User: Which surface of the target does this nanobody cover? The target is a DUF2493 domain-containing protein from a Dependentiae bacterium.

Target: MDKIIVAGGRDFDDYFMVCLTLERRFAINDEIVSGGAKGADALGERYAHEQATNFRRFPADWDRYGKGAGWRRNKEMAEYADVLIAFWDGKSTGTRSMIHLALKHGLEVHVYRYGPKT

Starting nanobody: QVQLVESGGGLVQAGDSLRLSCAASGRTDSIDSLGWFRQAPGKERERVASINVDDGSTDYADSVKGRFTISRDNAKRTLYLQMNTLKPEDTAVYYCAALARRARLYWGQGTQVTVSS

The predicted pose of the binder on its target:
């Protein structure tokens, strides 16, 4: 059983790519891990819901940590999970930070680059 | 329950155009999105273009923007990929794919496109 973070840009809306990447990696009894943000996070949760599978959400504690809450939540996810699947536009600093944290904590990391929508 | 059959591949010269077709049959009412993927030898399969069934929105890989156009004919249950200004680096097996409800993916058998200089 692996714990798989799905993360990435808040503007990422390609559910087809989410399903493609998870079909290759997601196994029965695996768990989706989400930061609860819009975009890639929400699509990962949608996948878990449609597959009737386990998921766990790590909400940011804005009351306690203020503007650092997102980074701390991402660090908690990296400490908990085994795999990161990230959808990154090559520019988002939040997604870059999640990738860095995952690599630092020894996660299996898959990064899928996407371009701007027209 | 969904079957996809590609056609229209072949050998062409750089700069030529080619149109791929994908006939869909079976329980096609469950399809949320359709797409074209390609795979060159020794490379991973990559998305070329996709279209959302409900709102018709499209998405393209950067490498094909402005040259390729995805479209569909609902009455014929057919997906198309118009490929203009073909380059040798477009050489690959092209696959039609359908994303159905419950995140199910269906694939065609593929059609070879070879672009010579």
């Amino acid at each position: 059983m692996d714990k798989i973070i799905v993360a990435g840009g808040r503007d990422f809306d390609d559910y087809f790519m989410v399903c493609l990447t998870l079909e290759r990696r997601f196994a029965i009894n695996d768990e989706i891990v989400s930061g609860g943000a819009k975009g890639a996070d929400a699509l990962g949760e949608r996948y878990a819901h449609e597959q009737a599978t386990n998921f766990r959400r790590f909400p940011a504690d804005w009351d306690r940590y203020g503007k650092g809450a997102g980074w701390r939540r991402n660090k908690e996810m990296a400490e908990y999970a085994d795999v990161l699947i990230a959808f990154w536009d090559g520019k988002s600093t939040g997604t870059r930070s999640m990738i860095h944290l995952a690599l630092k904590h020894g996660l299996e990391v898959h990064v899928y680059r996407y371009g701007p929508k027209t | 329950q969904v079957q996809l059959v590609e056609s229209g591949g072949g050998l062409v010269q750089a700069g030529d155009s080619l149109r791929l077709s994908c006939a869909a049959s079976g329980r096609t009412d469950s399809i949320d999105s359709l797409g074209w993927f390609r795979q060159a030898p020794g490379k991973e399969r990559e998305r070329v273009a996709s279209i959302n069934v409900d709102d018709g929105s499209t998405d393209y890989a950067d490498s094909v923007k402005g040259r390729f156009t995805i479209s569909r004919d609902n009455a014929k249950r057919t997906l198309y990929l118009q490929m203009n200004t073909l380059k040798p680096e477009d050489t690959a097996v092209y696959y039609c794919a359908a994303l159905a409800r419950r995140a199910r993916l269906y694939w065609g058998q593929g059609t070879q496109v070879t672009v010579s200089s």

Model: It covers a mostly helical patch, where the target's Y15, F16, M17, C19, L20 and Y47 offer hydrophobic surface, bordered by polar residues such as D13, D14, E23, R46, E50 and Q51. Both chains are numbered sequentially, without an antibody numbering scheme. All structures and outcomes here are computed predictions about the interface, not measurements.

User: In the binder's CDR3, A97 rests on target F16, and L99 on target Y15, F16 and C19. What does A97E+L99P do?

Model: Predicted affinity is far lower than for the start, and no reliable binding arrangement emerges. A charge beside an aromatic ring and a proline constraining the loop could each be responsible.

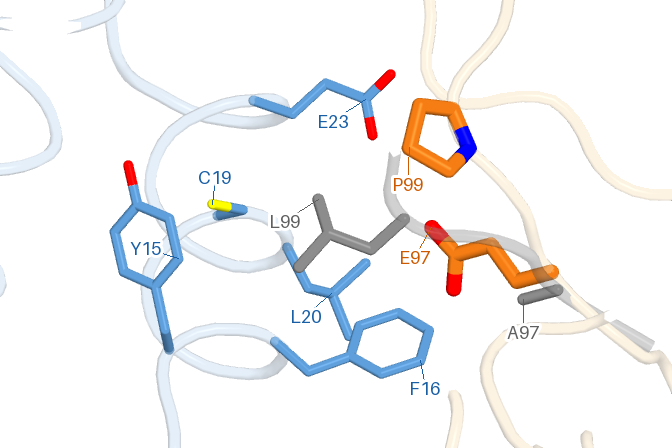
A97E+L99P overlaid on the earlier pose near target Y15, F16, C19, L20 and E23, with old side chains gray, new ones orange and target residues blue. These views use one predicted model apiece and draw its polar contacts as dashes; the text follows the consensus of the predictions, so the two can differ.

User: And A97P+L99S, at those same contacts?

Model: It is a large predicted loss, with the binder's placement uncertain. Serine offers little of leucine's hydrophobic surface, and proline may distort the base of CDR3.

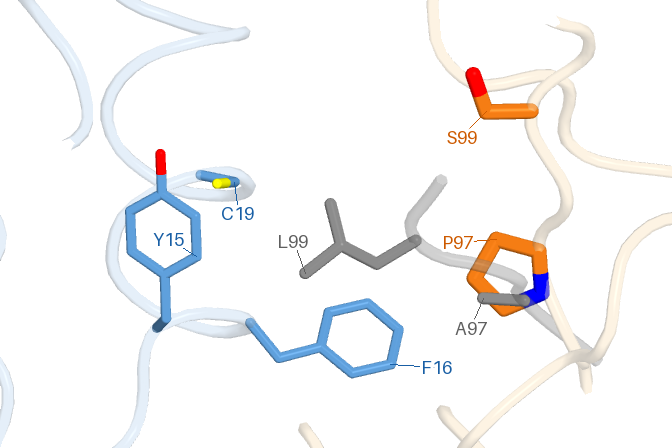
A97P+L99S overlaid on the earlier pose beside target Y15, F16 and C19.

User: The binder's S50, in CDR2, also lies against target F16. How does S50V+L99V fare?

Model: It underperforms badly in silico and has no dependable pose. Hydrophobicity alone seems insufficient: valine has less reach than leucine and more bulk than serine.

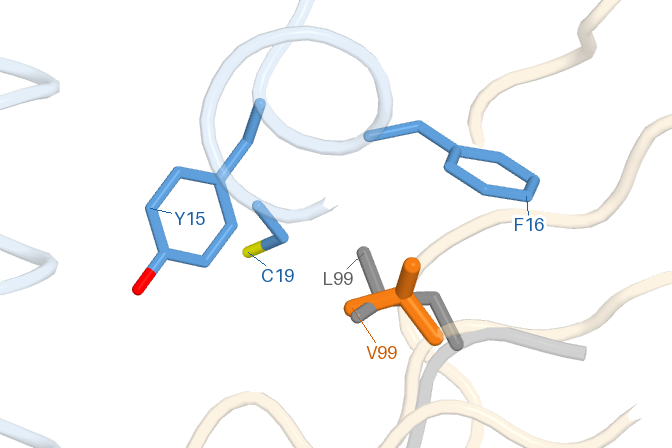
L99V beside target Y15, F16 and C19.

User: What about G35V+L105V? Binder G35 in CDR1 grazes target F16, while L105 in CDR3 covers target F16, L20 and E23.

Model: The pair is expected to hurt greatly, and the docking is unresolved. Valine may crowd the space glycine leaves open while falling short of leucine's partners.

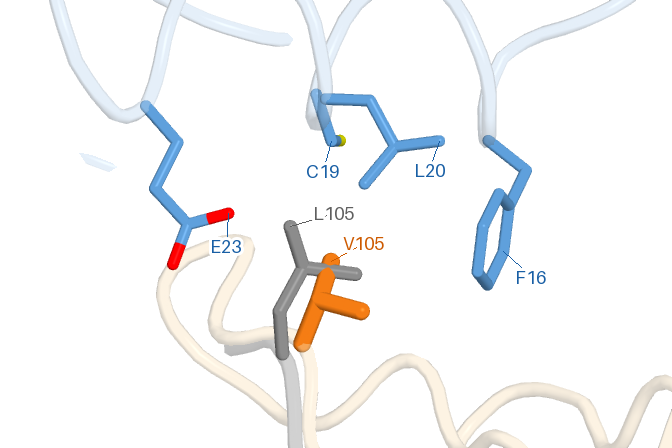
L105V beside target F16, C19, L20 and E23.

User: S50R+L99I+L105I changes three residues that touch target F16. What happens?

Model: Predicted affinity is much lower, without a trustworthy pose. Isoleucine branches closer to the backbone than leucine and may fit differently, but the long, charged arginine could explain the result alone.

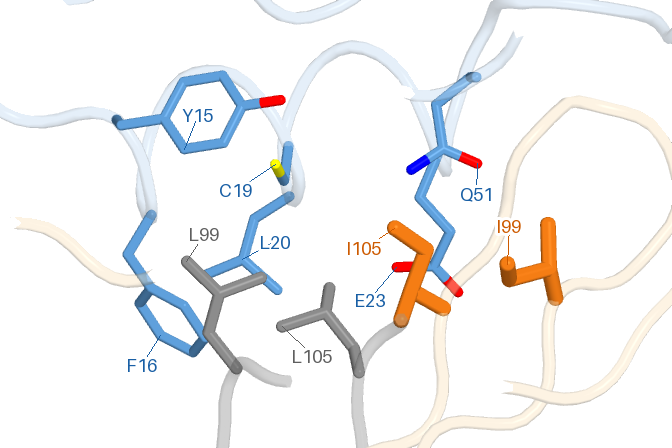
L99I and L105I among target Y15, F16, C19, L20, E23 and Q51.

User: Binder L34 in CDR1 only brushes target F16, and R101 in CDR3 has no lasting partner. What of L34M+R101T?

Model: Predicted affinity is essentially unchanged, so the start remains the best design so far. M34 still brushes F16 and T101 stays unengaged, though binder L105 adds contact with target C19. Both positions probably tolerate these substitutions because they contribute little direct contact.

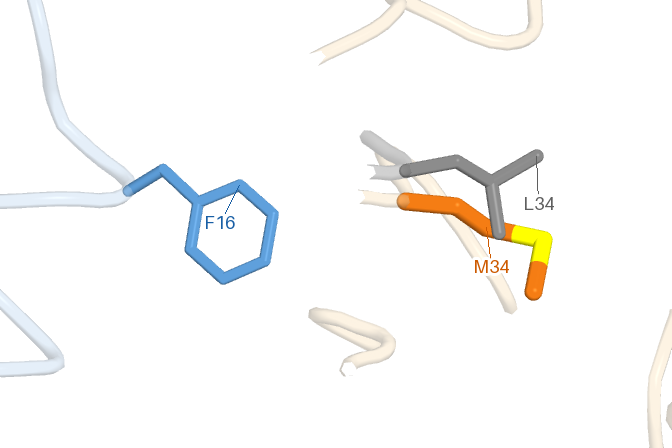
L34M beside target F16.

User: How about D32M+S50W? The binder's D32 in CDR1 is just within reach of target R46, and S50 meets target F16.

Model: A large loss is predicted, and the model cannot place the binder confidently. Tryptophan may be too big for serine's space, although methionine's part cannot be separated.

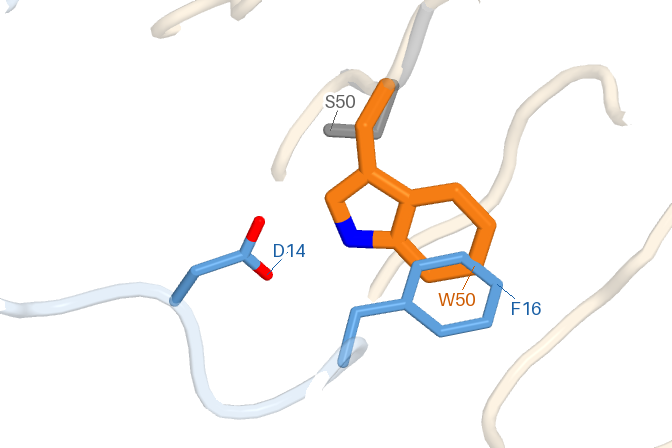
S50W overlaid on the earlier pose near target D14 and F16.

User: Binder D59 in CDR2 forms a salt bridge with target K117 but sits near the like-charged target D14. What if it changes along with two neighbours of target F16, in L34I+D59W+A97N?

Model: Predicted affinity is lower, and the pose is uncertain. Tryptophan removes the like-charge pairing but cannot make the salt bridge, and asparagine may suit the F16 ring poorly.

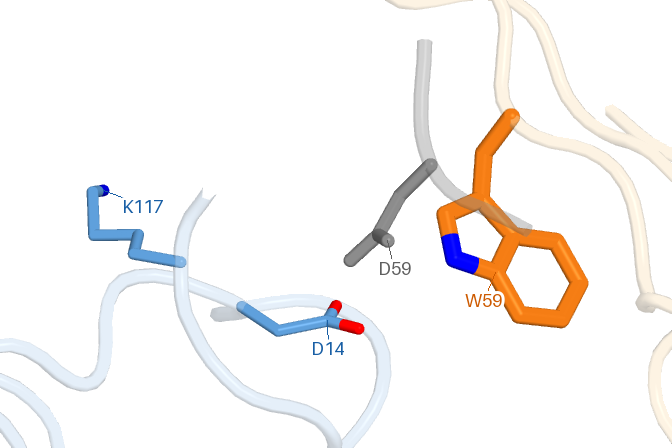
D59W near target D14 and K117.

User: And G35R+D59L+L99Y, replacing that salt-bridging aspartate, the glycine near target F16 and the leucine on target Y15, F16 and C19?

Model: This design underperforms by a wide margin in silico, with no convincing complex. Arginine and tyrosine both add bulk around F16, so crowding is plausible.

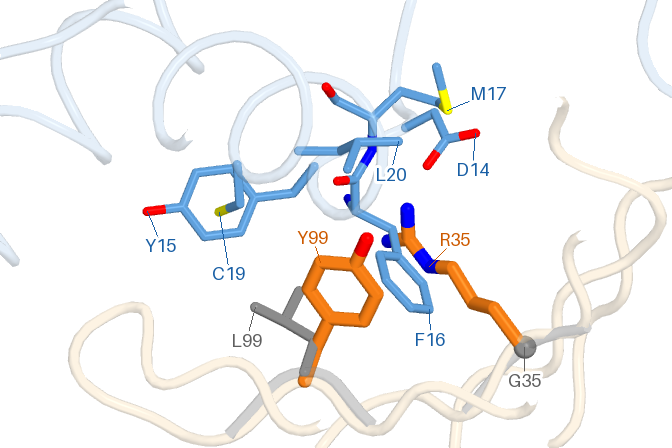
G35R and L99Y overlaid on the earlier pose near target D14, Y15, F16, M17, C19 and L20.

User: Binder A103 in CDR3 touches target Y47 and makes a backbone hydrogen bond with target E50. What does S50D+L99T+A103T do, given that it also alters two contacts with target F16?

Model: It is expected to hurt severely, and no pose is well supported. Added polarity around F16 is a likely cause, leaving the role of T103 unclear.

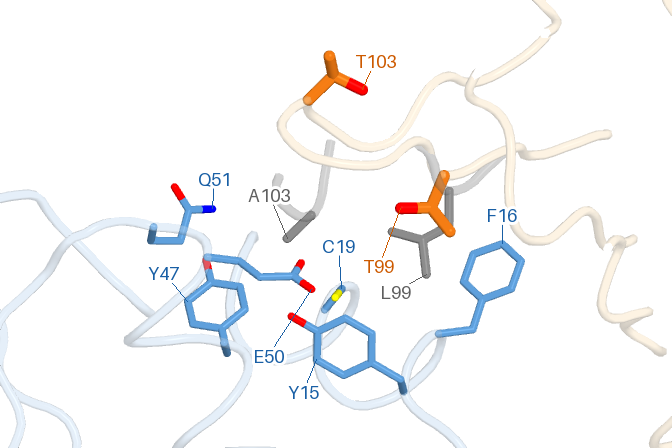
L99T and A103T overlaid on the earlier pose near target Y15, F16, C19, Y47, E50 and Q51.

User: The binder's S57 in CDR2 has no regular partner, and R102 in CDR3 skims target E50 and Q51. What about S57K+R102L?

Model: Predicted affinity is higher, making this the best design so far, and both substitutions carry forward. K57 forms a salt bridge with target D13, while L102 lies against target E50 and hydrogen-bonds to Q51 through the backbone. Binder A103 also gains a backbone bond with Q51, L105 reaches target C19, and W107 hydrogen-bonds to target E23. The new charge pair and a better-seated CDR3 may both contribute.

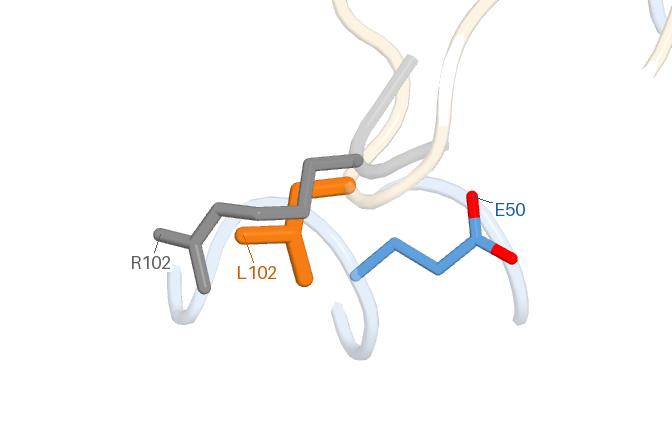
R102L beside target E50.

User: On that background, what does S33H+L102V do? Binder S33 in CDR1 rests on target F16, and L102 has those contacts with target E50 and Q51.

Model: It brings a predicted loss against the best design so far. H33 still meets F16, but V102 hardly reaches E50 or Q51. The shorter side chain may seat the loop less well, though histidine could share the blame.

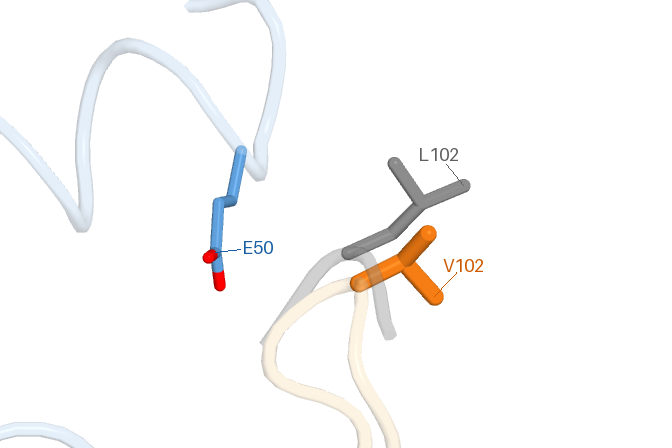
L102V beside target E50.

User: And S33M+S50L+L102H, replacing both serines on target F16 and the leucine on target E50?

Model: Predicted affinity is far lower, with no settled binding mode. Two larger side chains may overfill the space around F16, and histidine's separate effect is unknown.

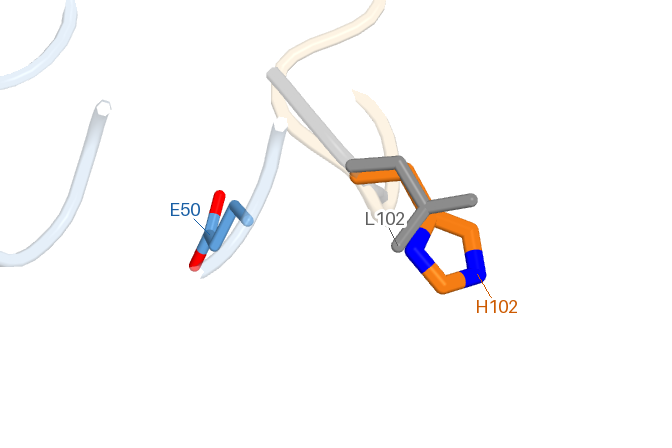
L102H beside target E50.

User: What about A97L+L99F, where the binder starts out facing target Y15, F16 and C19?

Model: The model predicts a heavy loss and leaves the pose in doubt. Both residues stay hydrophobic, which suggests that size and shape matter here too.

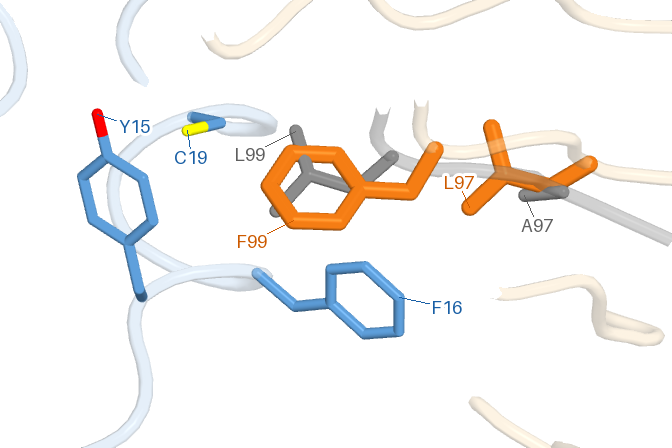
A97L+L99F beside target Y15, F16 and C19.

User: Binder N52 in CDR2 makes no consistent contact, while S33 touches target F16. How does S33D+N52R fare?

Model: It strongly outperforms the best design so far in silico and takes its place. D33 keeps the F16 contact, and R52 joins binder K57 in forming a salt bridge with target D13, although binder A103 loses its backbone bond with target Q51. A second positive partner for D13 is the likeliest explanation, but neither substitution is tested alone.

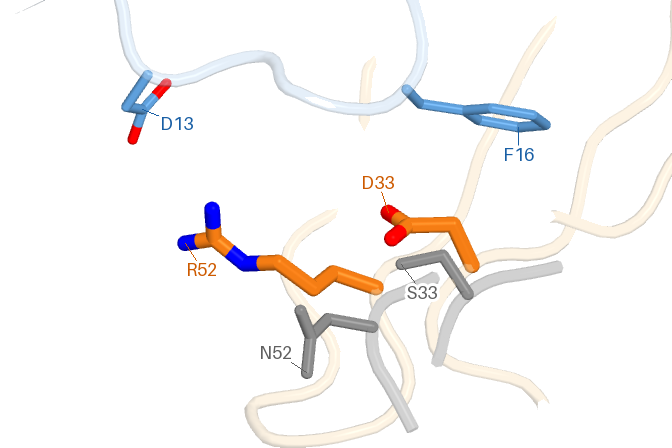
S33D+N52R beside target D13 and F16.

User: With those kept, what does G35D+A98Q do? Binder G35 and CDR3's A98 both make only marginal contact with target F16.

Model: It is expected to hurt a great deal. The new residues remain marginal, but binder D33 and S50 lose their hold on F16, and K57 loses its bridge to target D13. Binder F37, A97 and A103 pick up contacts with target M17, F16 and Q51 respectively, apparently without compensating. The larger polar side chains may shift how the binder sits.

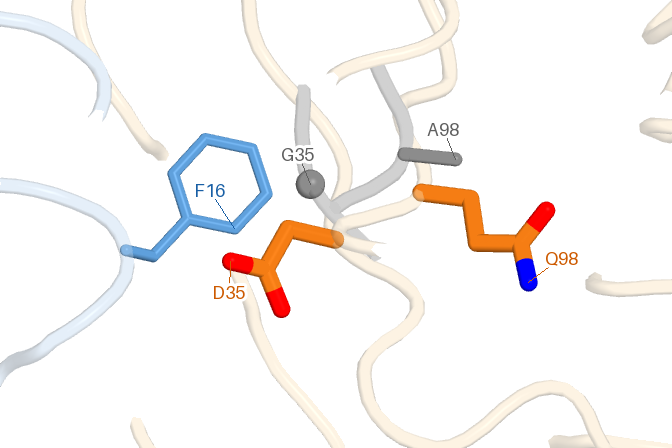
G35D+A98Q near target F16.

User: What about D32Q+L34M+T58I? Binder D32 and L34 lightly touch target R46 and F16 respectively, and T58 in CDR2 has no stable contact.

Model: This is a predicted gain, and all three enter the best design so far. Q32 hydrogen-bonds to R46, M34 still only brushes F16, and I58 stays unengaged. Glutamine's extra reach may supply the benefit, especially as L34M appears in an earlier neutral design, but indirect effects remain possible.

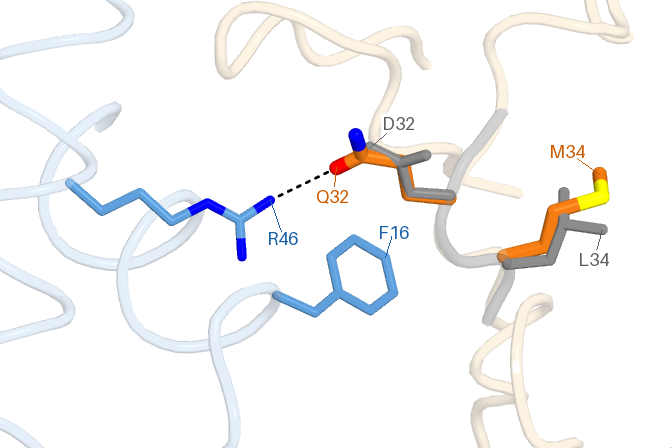
D32Q and L34M near target F16 and R46.

User: And L99W+L102A+L105P? The binder's L99 and L105 together cover target Y15, F16, C19, L20 and E23, while L102 has a backbone bond with target Q51.

Model: Predicted affinity is much lower, and no credible pose is found. Enlarging one leucine, trimming another and replacing the third with proline probably disrupts the fit of CDR3.

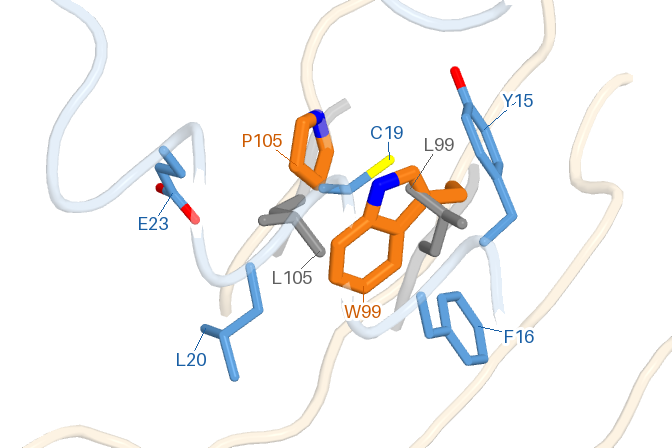
L99W and L105P beside target Y15, F16, C19, L20 and E23.

User: What does M34F+R52N+A103T do? Binder M34 grazes target F16, and R52 holds target D13 by a salt bridge and a hydrogen bond to its backbone. A103 touches target Y47 and Q51, with backbone bonds to E50 and Q51.

Model: It underperforms markedly in silico. F34 stays peripheral, N52 lets go of D13, and binder L105 loses target C19. T103 keeps alanine's contacts, adds hydrogen bonds to target Y15 and E50, and nestles against Y15 and C19. Losing the arginine probably outweighs those additions, though the other substitutions may also cost something.

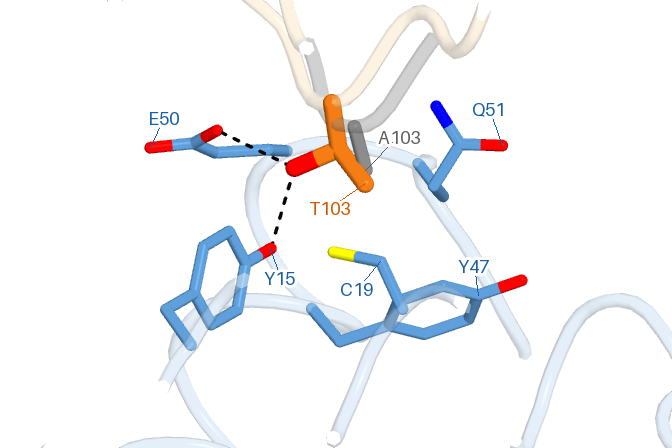
A103T among target Y15, C19, Y47, E50 and Q51.

User: Which design is best overall?

Model: The one carrying D32Q+S33D+L34M+N52R+S57K+T58I+R102L. Its predicted affinity is far higher than the start's, and its interface is modelled with confidence.

Final nanobody: QVQLVESGGGLVQAGDSLRLSCAASGRTDSIQDMGWFRQAPGKERERVASIRVDDGKIDYADSVKGRFTISRDNAKRTLYLQMNTLKPEDTAVYYCAALARLARLYWGQGTQVTVSS

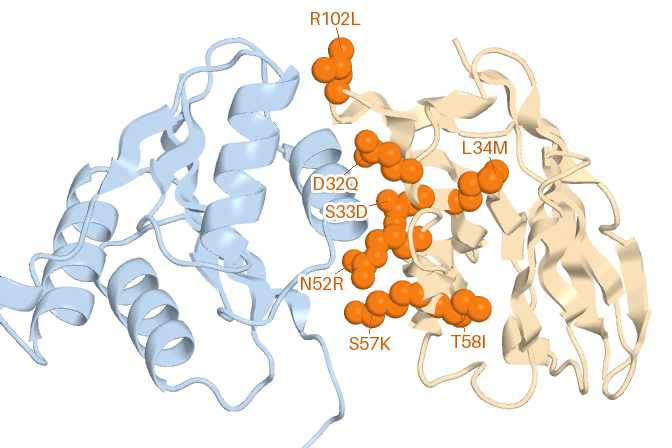
The whole final complex, with the target pale blue, the binder pale orange and side chains that differ from the start as orange spheres.

User: So what does this target want from a binder?

Model: The predictions favor a close-fitting hydrophobic center around target F16 and L20, supplied by binder L99 and L105 with framework F37 and W107. Nearby, they favor keeping the binder's G35, S50 and A97 small. Every design altering one of those three or either leucine is a predicted loss, though always with accompanying substitutions.

The predicted gains come at the rim. Target D13 suits long, positive side chains at binder positions 52 and 57, and target R46 takes a hydrogen bond from glutamine at 32. Leucine at 102 and alanine at 103 support backbone bonds with target E50 and Q51. The binder's framework adds salt bridges from R47 to target D14 and from E44 to target R24.

The predictions argue against proline in the contacting stretch of CDR3, bulky replacements around F16, and giving up the D13 salt bridges for contacts elsewhere. Charge near F16 depends on position: aspartate is accommodated at binder 33, but appears only in predicted losses at 35 and 50.